Biochemist: A phenylalanine on one of the target's helices stands out in this site. The protein is mannitol-1-phosphate 5-dehydrogenase from Enterobacteriaceae, and we have a 65-residue minibinder against it.

Target sequence: MKALHFGAGNIGRGFIGKLLADAGIQLTFADVNQVVLDALNARHSYQVHVVGETEQVDTVSGVNAVSSIGDDVVDLIAQVDLVTTAVGPVVLERIAPAIAKGLVKRKEQGNESPLNIIACENMVRGTTQLKGHVMNALPEDAKAWVEEHVGLSIPPLTASCRLRLLQPTIRWK

Starting binder: SREMMQRVIKGIILFYEFREVKQELANSENYSPEERQALEDEIRALAKEIIKESGDESFAKILLQ

In silico complex, binder last:
Amino acid sequence: MKALHFGAGNIGRGFIGKLLADAGIQLTFADVNQVVLDALNARHSYQVHVVGETEQVDTVSGVNAVSSIGDDVVDLIAQVDLVTTAVGPVVLERIAPAIAKGLVKRKEQGNESPLNIIACENMVRGTTQLKGHVMNALPEDAKAWVEEHVGLSIPPLTASCRLRLLQPTIRWK
Amino acid sequence: SREMMQRVIKGIILFYEFREVKQELANSENYSPEERQALEDEIRALAKEIIKESGDESFAKILLQ
Repeated sequence: MKALHFGAGNIGRGFIGKLLADAGIQLTFADVNQVVLDALNARHSYQVHVVGETEQVDTVSGVNAVSSIGDDVVDLIAQVDLVTTAVGPVVLERIAPAIAKGLVKRKEQGNESPLNIIACENMVRGTTQLKGHVMNALPEDAKAWVEEHVGLSIPPLTASCRLRLLQPTIRWK
Repeated sequence: SREMMQRVIKGIILFYEFREVKQELANSENYSPEERQALEDEIRALAKEIIKESGDESFAKILLQ
């Protein structure tokens, strides 16, 4: 199984990357920061420092990185099993054209394997905003195919987890 | 495997809900003490679920203070 993660910052490397790599998923990071890309590609690994009574250092291995602008992310989106993002709302809009190009390439290659795309900003707003941006960037004749083969919607689990905090009479006057 | 991917996706979704609740708590100046306590309880519950799904106790120090 392969994953592409946009955003090689602290959240991407420290939590999302570790979770994916521990599951045995082949992980590629996408970022615009060339210093981070070069560092990840020099060693194909990085360290996560866990501070406590004793310092523990976890090593995440078997990773590589590509620029989030260019053909590499387009090619990866055509082939991967999961896309995740932790880039912030401004950058989320900027990566959507590359995601749309990758989805068109996926359709043209006949890759009907399911793809989940999860925006890691705010569960409801983040994935909903990303879906809007991607759909706007898609050619019209690809939209139905993407709706059929790509999960851009967050599963009901998120709604379930929020029910206790969203008691209607408490939130609004 | 498919089952492994489903567990990973669940862990990612739980993590983003955890972050959302933490941000709500950080912005809770006008909330009652009971409302703030409910958010703190949900943060702890979400952190425990994330640790359970990941099988990695090292996340405890990252998620809980």

Structural biologist: That residue is the target's Phe15; the binder has its own Phe15, too. All structures and binding effects here are computed, not measured.

Biochemist: Is the candidate with E35Q and D56S harmful or helpful?

Structural biologist: Neither, by prediction. Position 35, on the binder's second helix, has no lasting contact either way. Its loop residue Asp56 forms a salt bridge with target Lys18 but lies near the like-charged Asp22. Serine gives up both attraction and repulsion, which may cancel, although the pose also shifts. We keep the starting design.

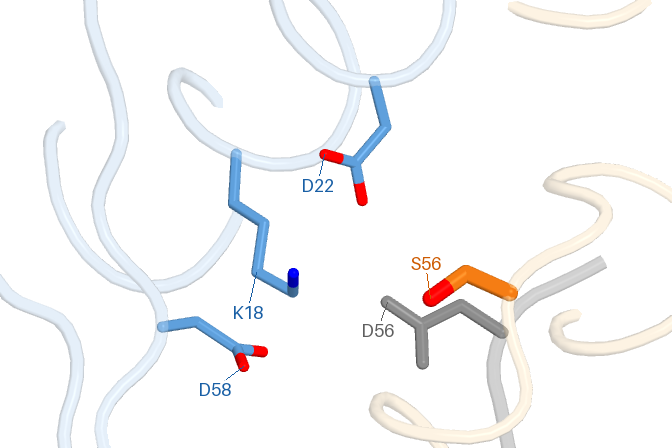
D56S near target Lys18, Asp22 and Asp58, with the old side chain gray, the new one orange and target residues blue. The close-ups each come from a single predicted structure, whose polar contacts are dashed; the discussion ignores those that don't recur across predictions.

Biochemist: Suppose I claim that F15W with E20P binds better. Do you agree?

Structural biologist: I disagree; it is predicted to bind worse. In the binder's first helix, Phe15 rests against target Ile11 and Phe15, and Glu20 against target Arg162. The candidate has no reliable pose. Proline could disrupt the helix, but I cannot separate the two substitutions.

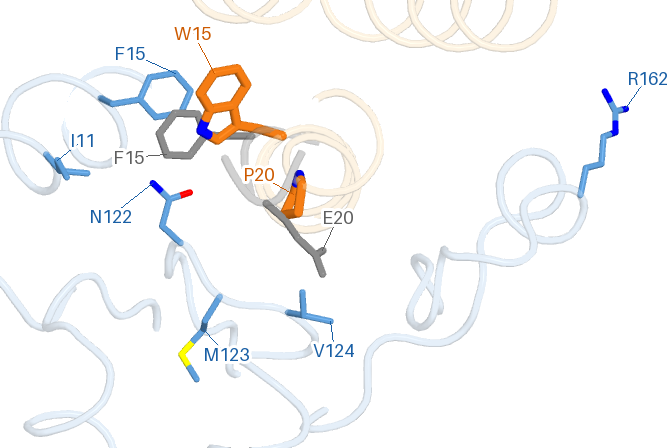
F15W and E20P with target Ile11, Phe15, Met123 and Arg162.

Biochemist: Would F15Y with R19K outcompete the starting design?

Structural biologist: No, it is expected to lose. Binder Arg19, also in the first helix, hydrogen-bonds to the backbone of target Cys120. Lysine might miss that bond, or tyrosine's hydroxyl might suit the greasy patch poorly. With the pose again uncertain, both are guesses.

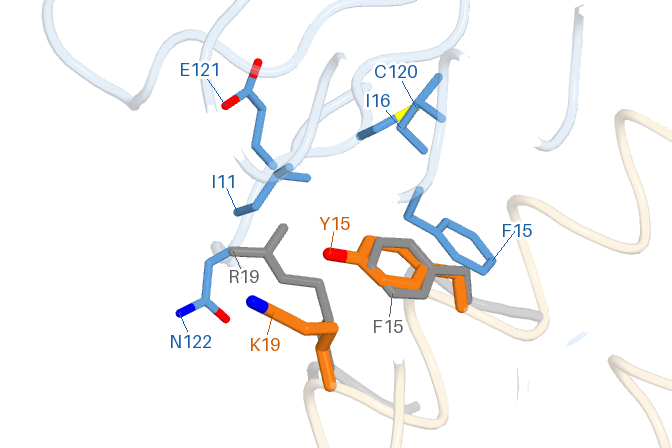
F15Y and R19K with target Ile11, Phe15 and Cys120.

Biochemist: Should Q23S with K61P keep, gain or lose binding?

Structural biologist: Gain, the prediction says, so this becomes the best design so far. Position 23, in the first helix, makes no stable contact before or after. In the third helix, Lys61 makes none either, whereas proline settles against target Val50. The pose shifts, and binder Ser58 gains a backbone hydrogen bond to target Gln56. The nonpolar contact may help, though neither substitution is tested alone.

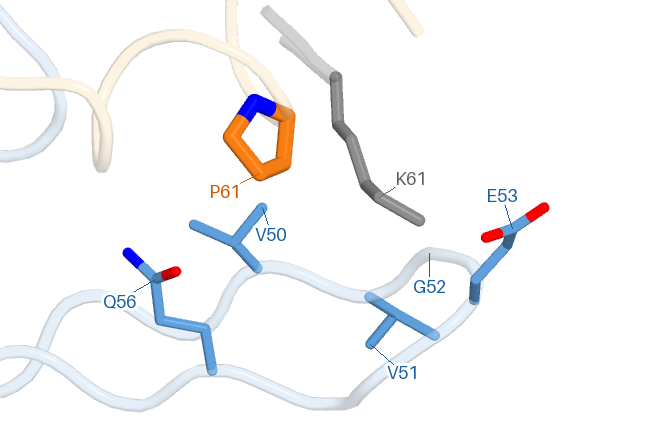
K61P beside target Val50, Val51 and Gln56.

Biochemist: Does F15W with E49D cost us anything?

Structural biologist: No, predicted binding holds, and we stay with the best design so far. Tryptophan meets target Ile11, Phe15 and Ile16 just as phenylalanine does, while position 49, in the second helix, stays out of contact. A larger ring can apparently fit, which casts more suspicion on the earlier E20P.

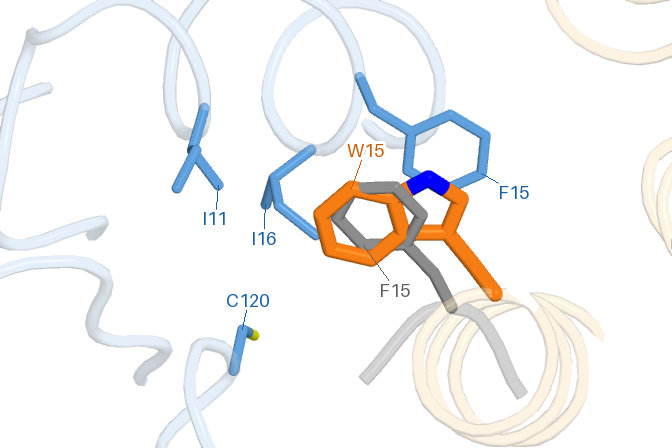
F15W among target Ile11, Phe15 and Ile16.

Biochemist: Do I12T and E20N help or harm?

Structural biologist: They harm, in the model. Binder Ile12, in the first helix, lies against target Thr84; the smaller, more polar threonine touches Cys120 instead. Glu20 now hydrogen-bonds to the backbone of target Met123, which asparagine only grazes. Either loss could be responsible.

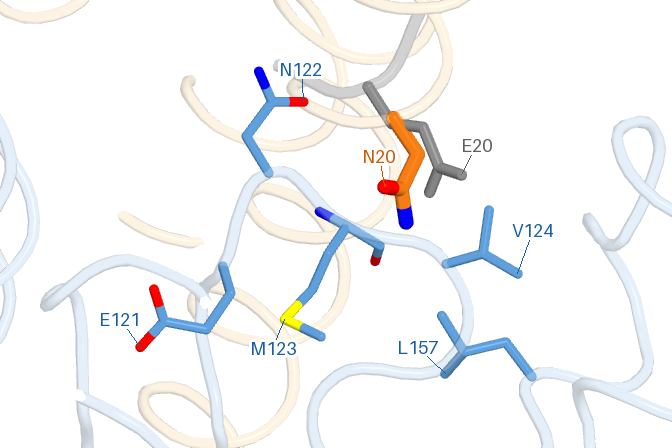
E20N near target Glu121, Asn122 and Met123.

Biochemist: I propose that G11A with Y16H is the better binder. Agreed?

Structural biologist: Agreed, as a prediction, and we carry both forward. Gly11 hardly reaches target Leu19, but alanine's methyl rests on it, and alanine generally steadies a helix like this first one. Binder Tyr16 contacts target Ile16, Ile118, Cys120 and Met123 and bonds to the Thr85 backbone, whereas histidine only brushes the region around Cys120. Binder Arg19 regains its bond to the Cys120 backbone. Contacts alone hardly explain a gain.

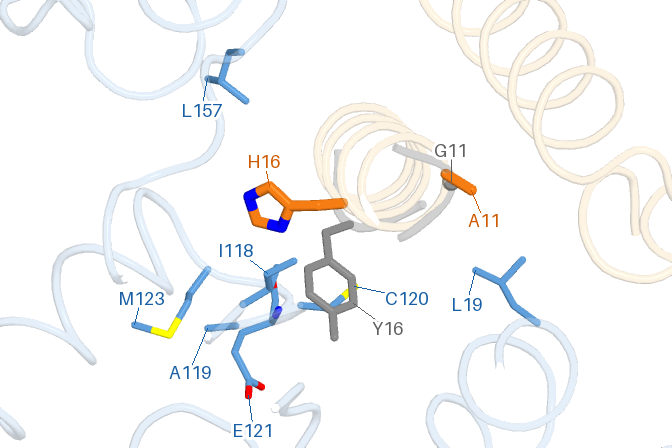
G11A and Y16H with target Leu19, Ile118, Cys120 and Met123.

Biochemist: Would M4I with E20V win a competition for the target?

Structural biologist: Plausibly yes, by prediction, and both are retained. Early in the first helix, position 4 trades target Ala23 for Met1. Glu20 by now only skims target Met123 and Val124, while valine nestles against both, a sensible nonpolar match. Binder His16 also gains a hydrogen bond to the Met123 backbone. The credit belongs to the pair.

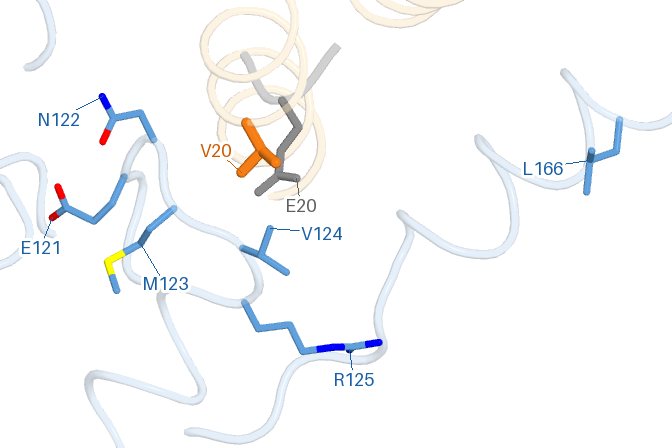
E20V beside target Met123, Val124 and Arg125.

Biochemist: What do you expect from F15V with L63M?

Structural biologist: A likely loss of binding. Valine keeps the ring's contacts with target Phe15 and Cys120 but loses Ile11 and Ile16. Methionine, in the third helix, touches target Phe15 as leucine does. I suspect valine is too small to fill the patch.

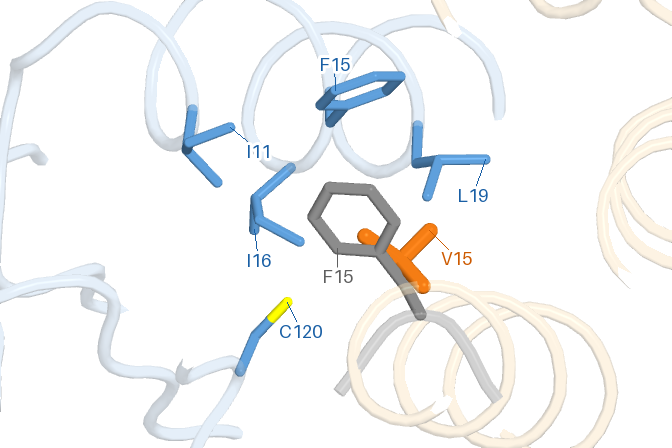
F15V among target Ile11, Phe15, Ile16 and Cys120.

Biochemist: Is there a price for P61L with L63D?

Structural biologist: Yes, predicted binding falls. Leucine at 61 keeps the contact with target Val50, and the two new residues make backbone hydrogen bonds to target Val51 and His49. But position 63 leaves target Phe15, and binder Ser58 loses its bond to target Lys18. The new bonds apparently do not compensate.

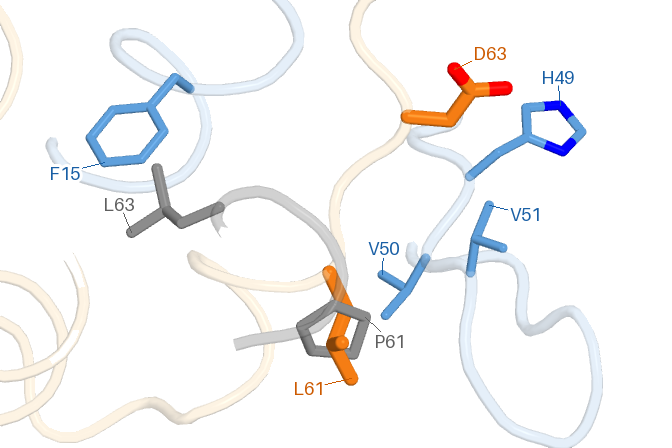
P61L and L63D with target Phe15, His49, Val50 and Val51.

Biochemist: Are A38D and E42A harmful or helpful?

Structural biologist: Apparently neither, in the model, so they are not kept. In the second helix, Ala38 grazes target Leu165 and Glu42 leans on it. Their replacements only brush nearby target leucines, suggesting that this edge contributes little.

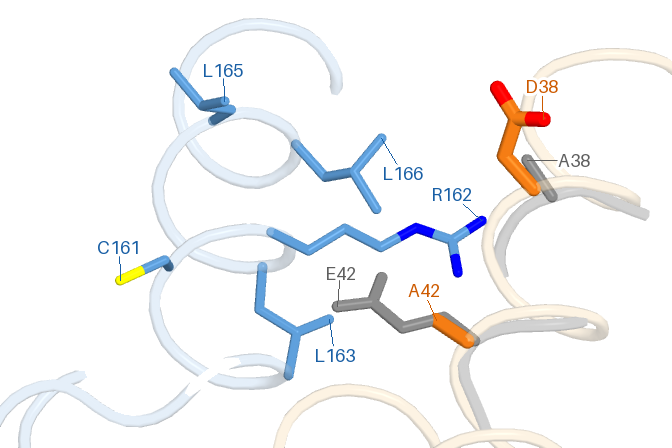
A38D and E42A near target Leu163, Leu165 and Leu166.

Biochemist: Say I claim that E17Y with V20N binds better.

Structural biologist: I disagree; it is predicted to be about equal, and we leave it aside. In the first helix, Glu17 hydrogen-bonds to target Thr158, while tyrosine lies on Leu157. Asparagine exchanges valine's packing for a bond to the target's Met123 backbone. Position 20 therefore seems to accept a polar residue too.

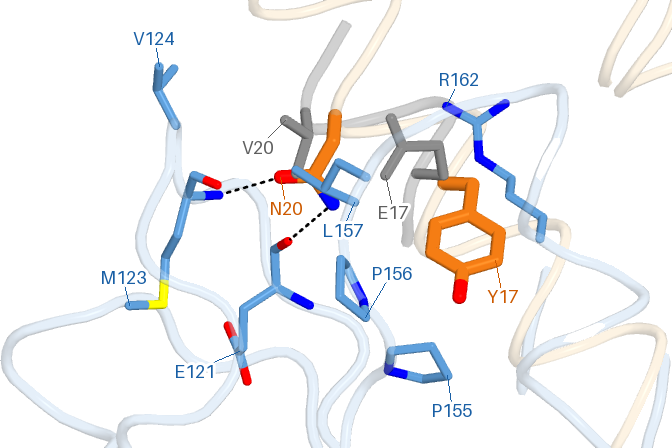
E17Y and V20N with target Met123, Val124 and Leu157.

Biochemist: Would F15W with L46R outcompete the best design so far?

Structural biologist: No, it is predicted to lose by a wide margin. Leu46, in the second helix, makes no lasting target contact, but arginine reaches target Cys161. The pose shifts, position 15 loses target Ile16 and Cys120, and binder His16 loses its bonds to the target backbone. Since tryptophan is tolerated in an earlier background, I suspect the arginine, perhaps through disturbing the binder's own packing.

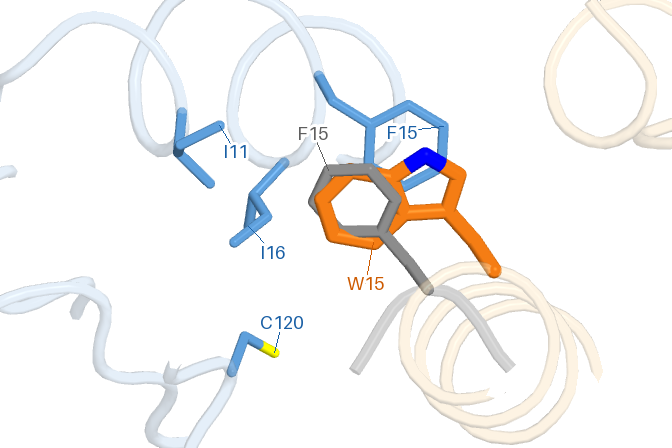
F15W with target Ile11, Phe15, Ile16 and Cys120.

Biochemist: Is S54I expected to keep, gain or lose binding?

Structural biologist: It is expected to gain, and we adopt it. Serine, late in the second helix, scarcely reaches target Leu19; isoleucine covers both Leu19 and Phe15. This substitution comes alone, so it earns the credit. Burying more nonpolar surface probably outweighs the loss of binder Asp56's salt bridge to target Lys18.

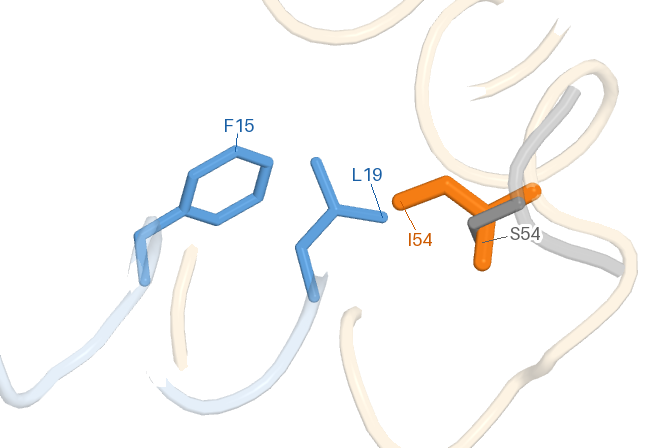
S54I beside target Phe15 and Leu19.

Biochemist: Do L14Y and S58V cost us binding?

Structural biologist: Yes, the predicted loss is large. Leu14, in the first helix, just brushes target Leu166, and tyrosine finds no steady partner. Ser58, in the third helix, hydrogen-bonds to target Lys18 and, through its backbone, to Gln56. Valine makes neither bond, and the pose shifts. Losing the hydroxyl may matter, but so may tyrosine's bulk.

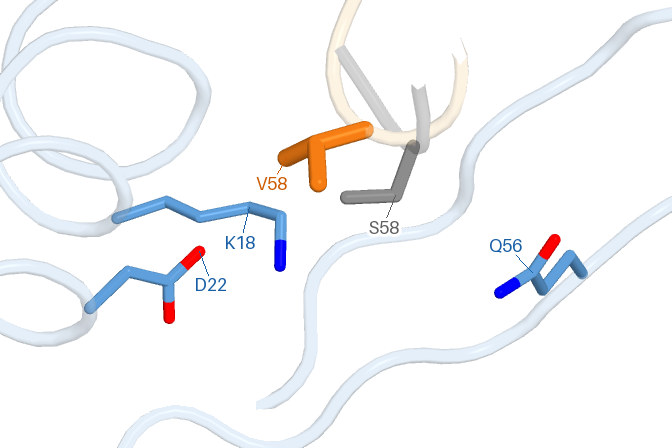
S58V near target Lys18, Asp22 and Gln56.

Biochemist: Is I54S with Q65E helpful or harmful?

Structural biologist: Harmful, the prediction suggests. Serine gives up isoleucine's hold on target Phe15 and Leu19, even as the salt bridge to target Lys18 returns. The binder's terminal Gln65 only skims target Val50 and Val51, and glutamate drifts clear. This fits the benefit of isoleucine at 54.

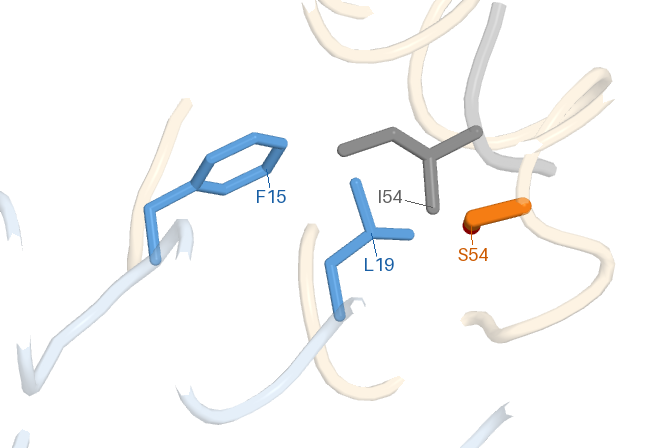
I54S beside target Phe15 and Leu19.

Biochemist: Would you agree that Y31K makes a better binder?

Structural biologist: No, it is modelled as about equal and is not kept. Neither side chain at this binder loop position engages the target.

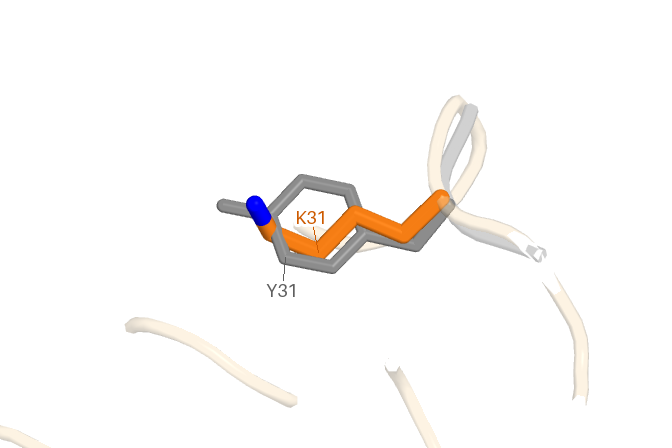
Y31K, with the old binder laid onto the new pose and no target residue close enough to draw.

Biochemist: Would F59Y win out over the best design so far?

Structural biologist: Plausibly not; they look evenly matched in the prediction, so phenylalanine stays. Both rings, in the third helix, lie on target Phe15, Lys18 and Leu19. Tyrosine adds hydrogen bonds to target Asp22 and the backbone of Lys18 and Leu19. However, the pose shifts and binder Ile12 loses target Ile16 and Ile118, perhaps offsetting them.

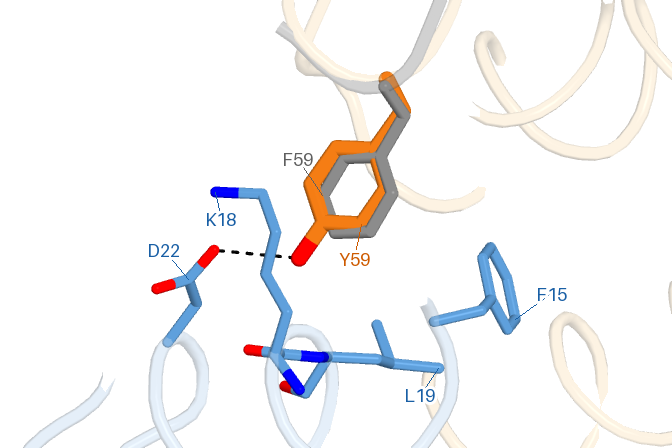
F59Y with target Phe15, Lys18, Leu19 and Asp22.

Biochemist: Which design comes out best overall?

Structural biologist: The one carrying M4I, G11A, Y16H, E20V, Q23S, S54I and K61P. It is predicted to bind far better than the start, with a confidently modelled interface.

Final binder: SREIMQRVIKAIILFHEFRVVKSELANSENYSPEERQALEDEIRALAKEIIKEIGDESFAPILLQ

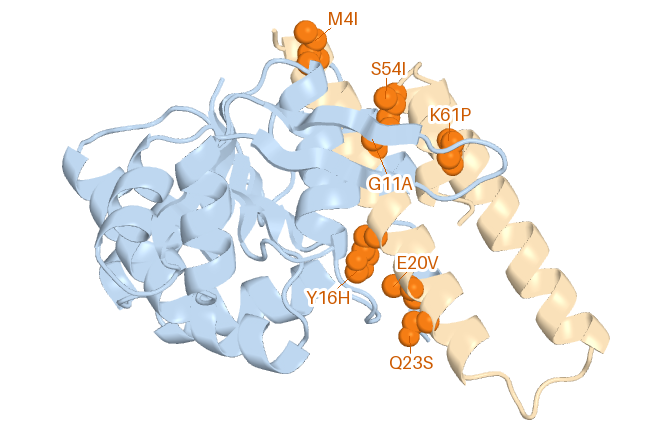
The whole final complex, with the target pale blue, the binder pale orange and side chains that differ from the start as orange spheres.

Biochemist: So what does this target want from a binder?

Structural biologist: The predictions favor nonpolar cover around target Phe15 and Leu19, supplied by binder Ile12, Phe15, Ile50, Ile54, Phe59 and Leu63. The evidence is clearest for isoleucine at 54, while position 15 appears to want an aromatic ring. Binder Met5, Val8 and Ile9 extend the nonpolar face, and Pro61 rests on target Val50.

The favored polar contacts run from binder His16 and Arg19 to the backbone of the target's Cys120 to Met123 loop, and from binder Ser58 to target Lys18 and Gln56. Position 20 seems able to take either valine or asparagine.

The predictions argue against shrinking 15 or 54, making 12 polar, or placing proline at 20, charge at 46 or 63, tyrosine at 14 or valine at 58, though these warnings rest largely on paired substitutions. Extra hydrogen bonds bring no predicted gain in the candidates that give up nonpolar packing along the way.